Interviewer: The starting design is a 65-residue minibinder against a Spirochaetota pyridoxamine 5'-phosphate oxidase N-terminal domain-containing protein.

Target: MQDGKEKVREIVKSAGYCHMATCVEGQPRVRPMKFVITEDFKFWCTTVNISGKVKELTDNARVELCWVDKQGTHLRVEGIADMSGGVEKKRKLLELHPGAKGLFSDENDPKLVHVEVIPTNVRWKDHSFGEYNIVPVE

Binder: SIDLTGLTDAQKMRKTFDLAVEALDQGDDRRASDIFDTWESVAKNAKDPKKRLTMFMDAKDITSN

This is the structural model for those sequences.
Amino acid sequence: MQDGKEKVREIVKSAGYCHMATCVEGQPRVRPMKFVITEDFKFWCTTVNISGKVKELTDNARVELCWVDKQGTHLRVEGIADMSGGVEKKRKLLELHPGAKGLFSDENDPKLVHVEVIPTNVRWKDHSFGEYNIVPVE
Amino acid sequence: SIDLTGLTDAQKMRKTFDLAVEALDQGDDRRASDIFDTWESVAKNAKDPKKRLTMFMDAKDITSN
Repeated sequence: MQDGKEKVREIVKSAGYCHMATCVEGQPRVRPMKFVITEDFKFWCTTVNISGKVKELTDNARVELCWVDKQGTHLRVEGIADMSGGVEKKRKLLELHPGAKGLFSDENDPKLVHVEVIPTNVRWKDHSFGEYNIVPVE
Repeated sequence: SIDLTGLTDAQKMRKTFDLAVEALDQGDDRRASDIFDTWESVAKNAKDPKKRLTMFMDAKDITSN
């Protein structure tokens, strides 16, 4: 486990919800989202098939995620969204996101969409002036 | 209004969520808003209100555009 990735996990735990930015035809959109981080450092969230964000991510998979914790530390994650996850990933998602588990019948619920954001750039900084801390993701 | 008679707290939350998603799918934003207001009331009066309010907040994020 890399020290930088552990810091990211700490910030996400401390901040809770993030804001996810999408962009469709040059128009940015943003909404709060709950993300969980997998063991292999992917960012997962839960949504419903009829949500506008599903169409937005289908049209443009590029996203940015931002968390701000109570100490003023913020984390920015650029990534690519993948909504092709099947039954096994959906089952794991509901285990990792307990707030969602009771809302769906099970991993086969047709409303359930698994969103995986594969990070391409990860940076954070505390409230101080200075440069971002870059977390390598390859 | 939503008939929640005889349902457990978990069943009330699930029924309310399904109806809210259905209303959103039909483009009936006013009905969806009314259903989420009902959900908030049900969550506040539940046997485990902290857990149910967490589900409510997650449900709103899950369904947001």

How does it sit?

Designer: Its first and third helices do most of the work, gathering around target Leu103 and Phe104, while its tail hydrogen-bonds to target Ser51 through Lys53. Every structure here is predicted, and every verdict on binding is computed from those models rather than measured.

Interviewer: The opening step is p.Ala59Leu + p.Ile62Leu. Binder Ala59 touches target Leu103, and Ile62 nestles among target Thr46, Thr47, Ala100 and Phe104.

Designer: Predicted affinity decreases sharply, and no reliable pose emerges. The fit may be too snug for added bulk or different branching.

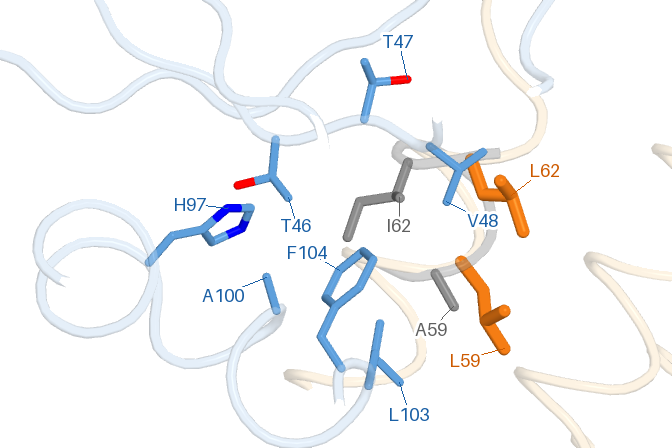
Mutations p.Ala59Leu + p.Ile62Leu overlaid on the parent pose near target Thr47 and Leu103, with old side chains gray, new ones orange and target residues blue. Each close-up shows one of several predicted models, with close polar atoms joined by dashes; the text counts only contacts that most of the models share.

Interviewer: And p.Val21Gly + p.Asp25Asn? Both original residues rest on target Ile50, and the valine also meets target Lys111.

Designer: The modelled interaction gets much weaker, with no dependable placement. Glycine removes a hydrophobic contact and may loosen the helix.

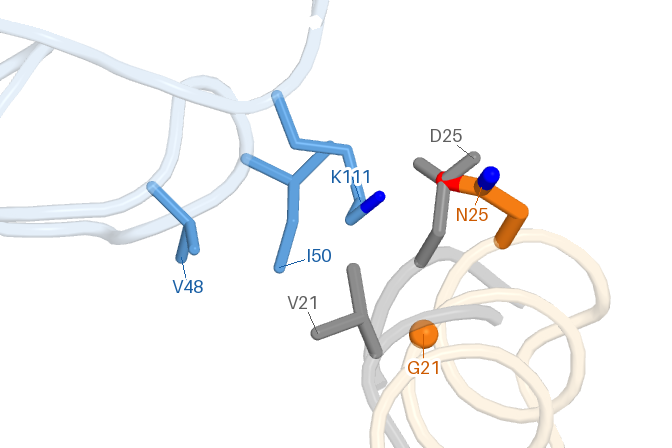
Mutations p.Val21Gly + p.Asp25Asn overlaid on the parent pose beside target Ile50 and Lys111.

Interviewer: Next is p.Arg14Lys + p.Asp61Thr. Binder Arg14 lies along target Leu103 to Ser105, hydrogen-bonding to the leucine's backbone; Asp61 touches target Tyr17 and Pro32.

Designer: Predicted affinity increases greatly, making this the parent sequence. Binder Lys14 loses that bond and sits near like-charged target Lys111. Thr61 adds contact with target Met33 and a backbone hydrogen bond to target Lys53. An uncharged residue may suit that partly nonpolar patch, though neither mutation is isolated.

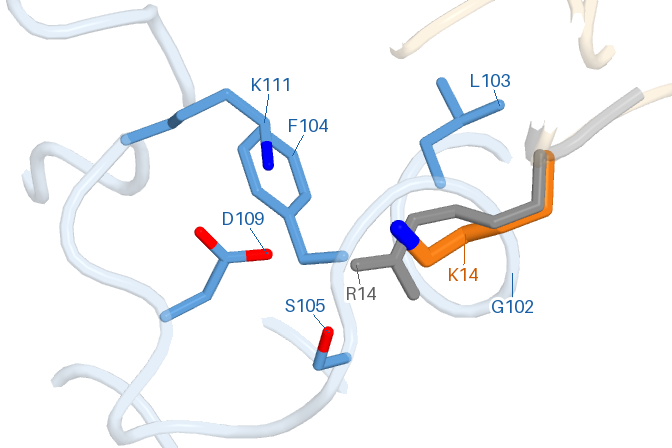
Mutation p.Arg14Lys near target Leu103, Phe104 and Lys111.

Interviewer: What about p.Met13Phe + p.Ile62Trp? Binder Met13 grazes target Leu103, and Ile62 occupies its niche by target Phe104.

Designer: The modelled interaction weakens. Both rings contact target Leu103, but binder Lys14 and Trp39 lose their packing there, suggesting crowding.

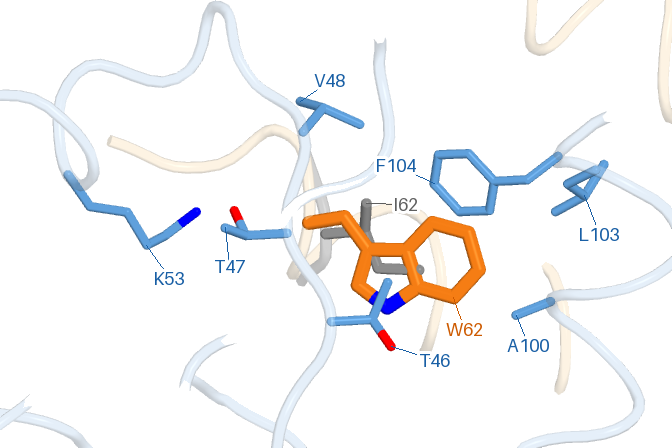
Mutation p.Ile62Trp among target Thr47, Leu103 and Phe104.

Interviewer: Then p.Phe17Met + p.Asn65Phe. Binder Phe17 leans on target Leu103 and Phe104; Asn65 hydrogen-bonds to target Arg31, Gly52 and Lys53.

Designer: There is a large decrease in predicted affinity, and the pose is uncertain. Losing the ring from the hydrophobic patch could be responsible, as could placing one at the polar tail.

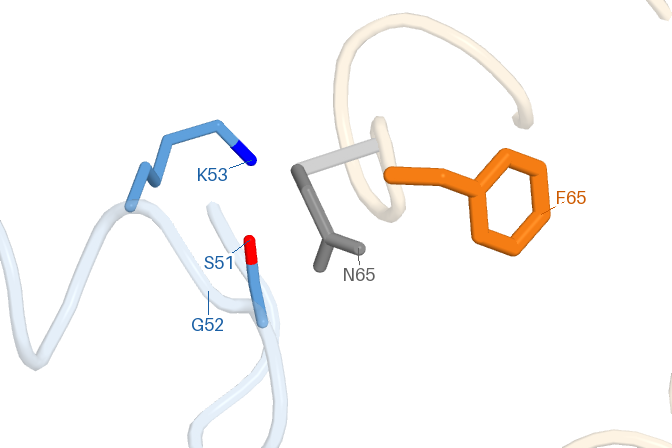
Mutation p.Asn65Phe beside target Ser51, Gly52 and Lys53.

Interviewer: How does p.Asp25Met + p.Asp58Ala fare? Binder Asp25 touches target Ile50, while Asp58 hydrogen-bonds to target Tyr17 and His97.

Designer: Predicted affinity decreases. Methionine keeps the contact with target Ile50, but alanine cannot make either hydrogen bond, which is the likelier cost.

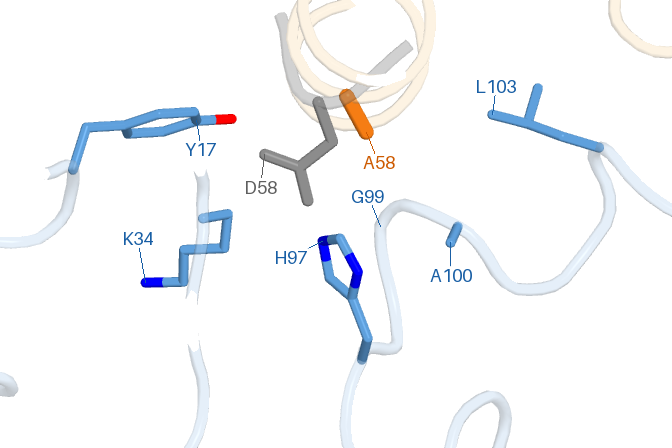
Mutation p.Asp58Ala near target Tyr17, His97 and Gly99.

Interviewer: Consider p.Lys14Arg + p.Met55Gln. Binder Lys14 contacts target Leu103 and Phe104, and Met55 covers target Gly99, Gly102 and Leu103.

Designer: The modelled interaction becomes far weaker, without a trustworthy pose. Arginine was compatible with docking in the starting design, so I suspect polar glutamine on that nonpolar surface.

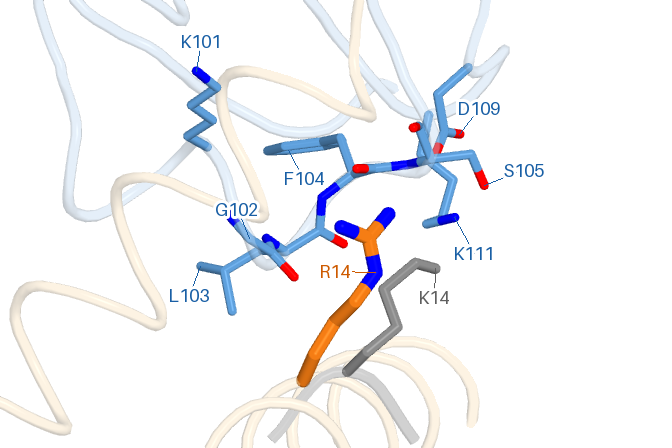
Mutation p.Lys14Arg overlaid on the parent pose near target Leu103, Ser105 and Lys111.

Interviewer: And p.Met13Ile + p.Asp58Ser, changing the light touch on target Leu103 and the bonds to target Tyr17 and His97?

Designer: Predicted affinity decreases steeply. Binder Ser58 makes neither bond, probably being too short. Ile13 still only brushes target Leu103, and binder Met55 loses contact with it.

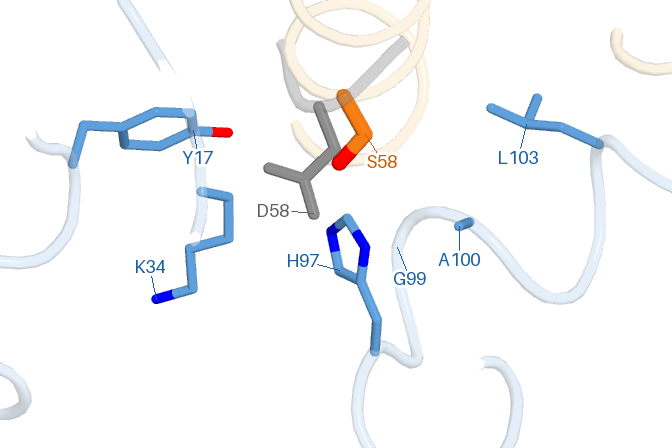
Mutation p.Asp58Ser near target Tyr17, His97 and Gly99.

Interviewer: Now p.Trp39Met + p.Arg52Tyr. Binder Trp39 rests against target Leu103; Arg52 has no consistent target contact.

Designer: The modelled interaction gets stronger, and this becomes the parent sequence. Binder Met39 only skims target Leu103, and Tyr52 has no stable partner. Elsewhere, binder Lys14 gains packing on target Ser105 and Asp58 on target Tyr17, while Met55 loses some. These contacts don't clearly explain the gain.

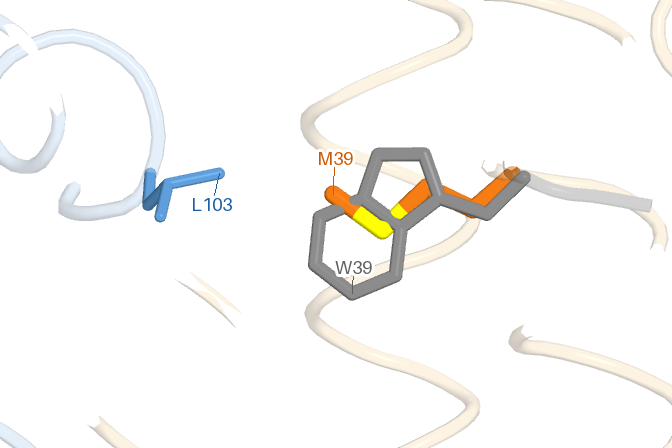
Mutation p.Trp39Met beside target Leu103.

Interviewer: What of p.Thr54Leu + p.Thr63Asn? The first threonine grazes target Tyr17, the second target Val48, Ser51 and Lys53.

Designer: Predicted affinity decreases. Both replacements remain peripheral, but binder Thr61 loses its contacts with target Met33 and Lys53, so the helix may shift.

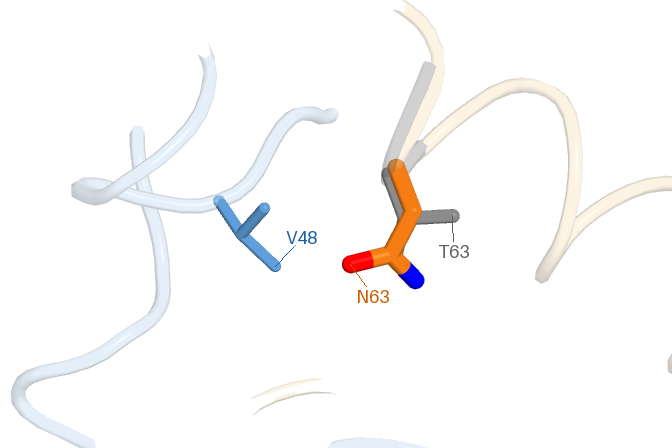
Mutation p.Thr63Asn beside target Val48.

Interviewer: Take p.Met39Leu + p.Ile62Tyr. Binder Met39 skims target Leu103; Ile62, besides packing, makes backbone bonds to target Thr47, Val48 and Lys53.

Designer: A weaker modelled interaction results. Binder Leu39 makes no lasting contact. Tyr62 reaches target Leu103 but loses packing on target Thr47 and the bond to target Lys53. The niche seems to favor isoleucine's shape.

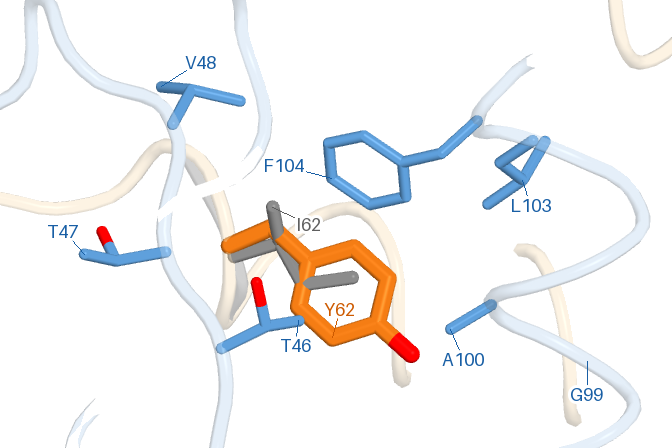
Mutation p.Ile62Tyr among target Thr47, Ala100 and Phe104.

Interviewer: And p.Val21Ala + p.Met55Gly? The valine touches target Ile50 and Lys111, the methionine target Leu103.

Designer: Predicted affinity decreases. Both smaller residues hardly reach the target, so lost hydrophobic packing is a plausible cause.

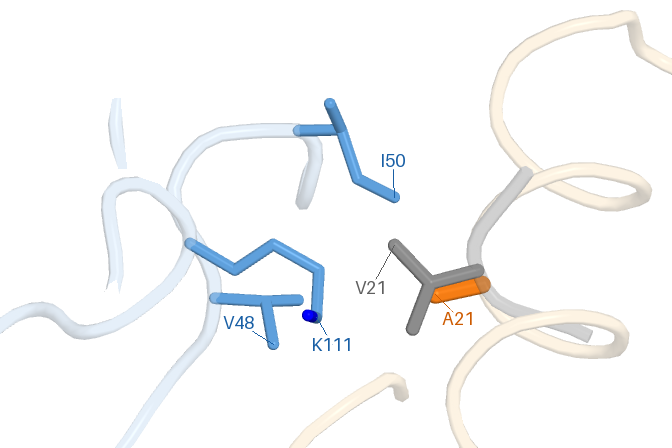
Mutation p.Val21Ala near target Ile50 and Lys111.

Interviewer: Next, p.Met55Phe + p.Thr61Val. Binder Met55 meets target Leu103, and Thr61 lies against target Tyr17, Pro32 and Met33.

Designer: Predicted affinity is essentially unchanged, so the parent sequence stays. Binder Phe55 moves onto target Pro98, Gly99 and Gly102. Val61 keeps threonine's packing, though not its backbone bond, suggesting that shape matters more than the hydroxyl.

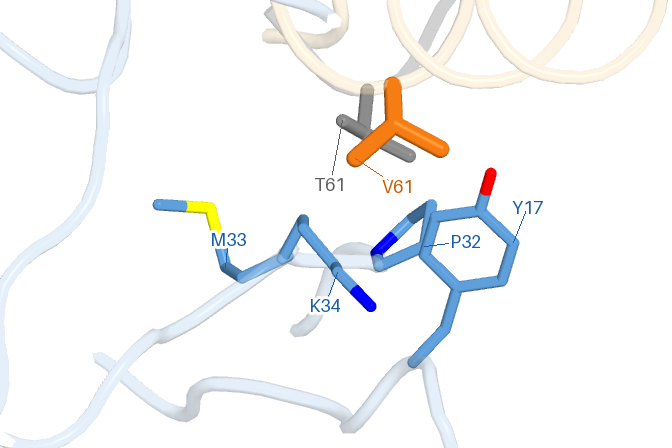
Mutation p.Thr61Val against target Tyr17, Pro32 and Met33.

Interviewer: What about p.Val21Leu + p.Thr61Asp? That changes the valine on target Ile50 and the threonine by target Pro32.

Designer: The modelled interaction gets weaker. Binder Leu21 adds contact with target Val48, but Asp61 pulls back from its patch, and Asp58 loses target Tyr17. This fits the idea that position 61 prefers no charge, although leucine may contribute.

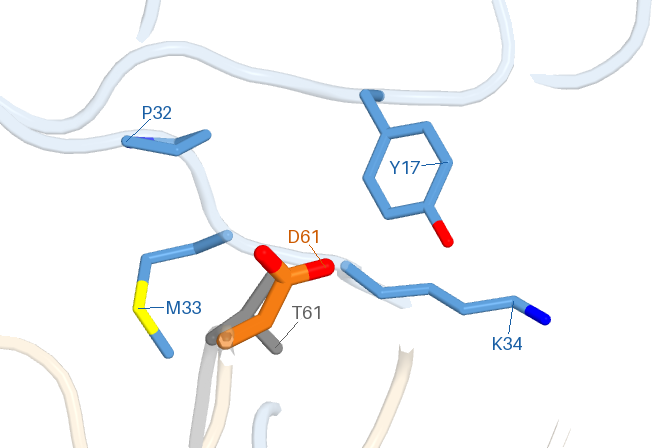
Mutation p.Thr61Asp near target Tyr17, Pro32 and Met33.

Interviewer: Then p.Asp58Arg + p.Ala59Val. Binder Asp58 bonds to target Tyr17 and His97, while Ala59 brushes target Leu103.

Designer: Predicted affinity decreases. Binder Arg58 keeps both bonds but brings positive charge close to target Lys34, which may repel it. Val59 packs against target Leu103, while binder Ile62 loses target Ala100.

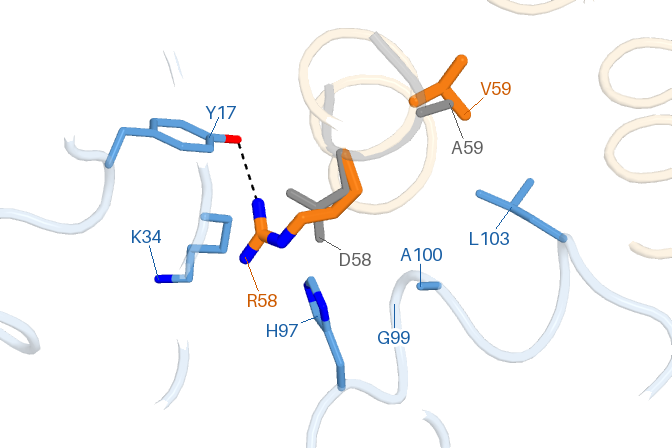
Mutations p.Asp58Arg + p.Ala59Val near target Tyr17, Lys34, His97 and Leu103.

Interviewer: And p.Ala59Gly + p.Asn65Arg? The alanine is marginal to target Leu103, and the asparagine bonds to target Arg31 and Gly52.

Designer: The modelled interaction holds about level, so neither mutation is kept. Binder Gly59 stays marginal. Arg65 loses target Gly52 but bonds through its backbone to target Arg31 and Lys53, which may explain the tolerance.

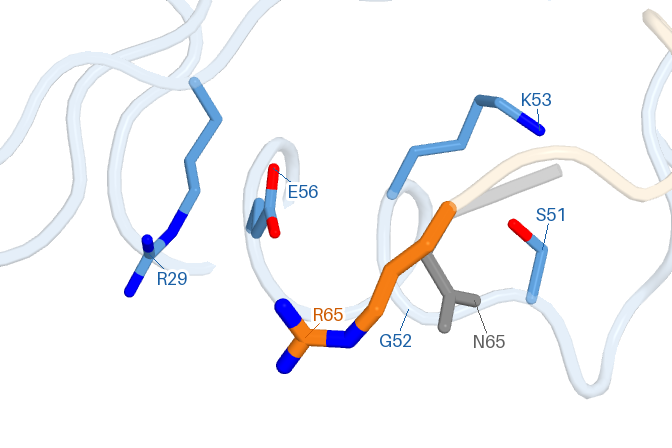
Mutation p.Asn65Arg near target Gly52 and Lys53.

Interviewer: Which design comes out best?

Designer: The one carrying p.Arg14Lys + p.Trp39Met + p.Arg52Tyr + p.Asp61Thr. Its interface is confidently modelled, and its predicted affinity is far above the starting design's.

Its sequence: SIDLTGLTDAQKMKKTFDLAVEALDQGDDRRASDIFDTMESVAKNAKDPKKYLTMFMDAKTITSN

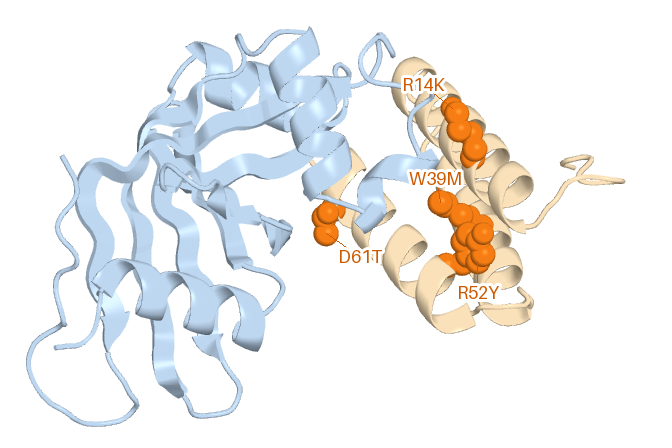
The whole final complex, with the target pale blue, the binder pale orange and side chains differing from the start as orange spheres.

Interviewer: So what does this target want?

Designer: Mutations came in pairs, so individual preferences are inferences. The predictions favor hydrophobic cover for target Leu103 and Phe104 from binder Phe17 and Met55, with phenylalanine tolerated at 55. They favor binder Val21 against target Ile50 and Ile62 in its niche. Binder position 61 suits a small, uncharged, branched residue, and Asp58 supplies hydrogen bonds to target Tyr17 and His97. The best model also keeps binder Lys14 by target Ser105, a salt bridge from binder Asp18 to target Lys111, and the tail's backbone bonds.

They argue against aromatic rings at binder position 62, extra bulk at 59, shrinking 21 or 55, a negative charge at 61, and a shorter or positive side chain at 58.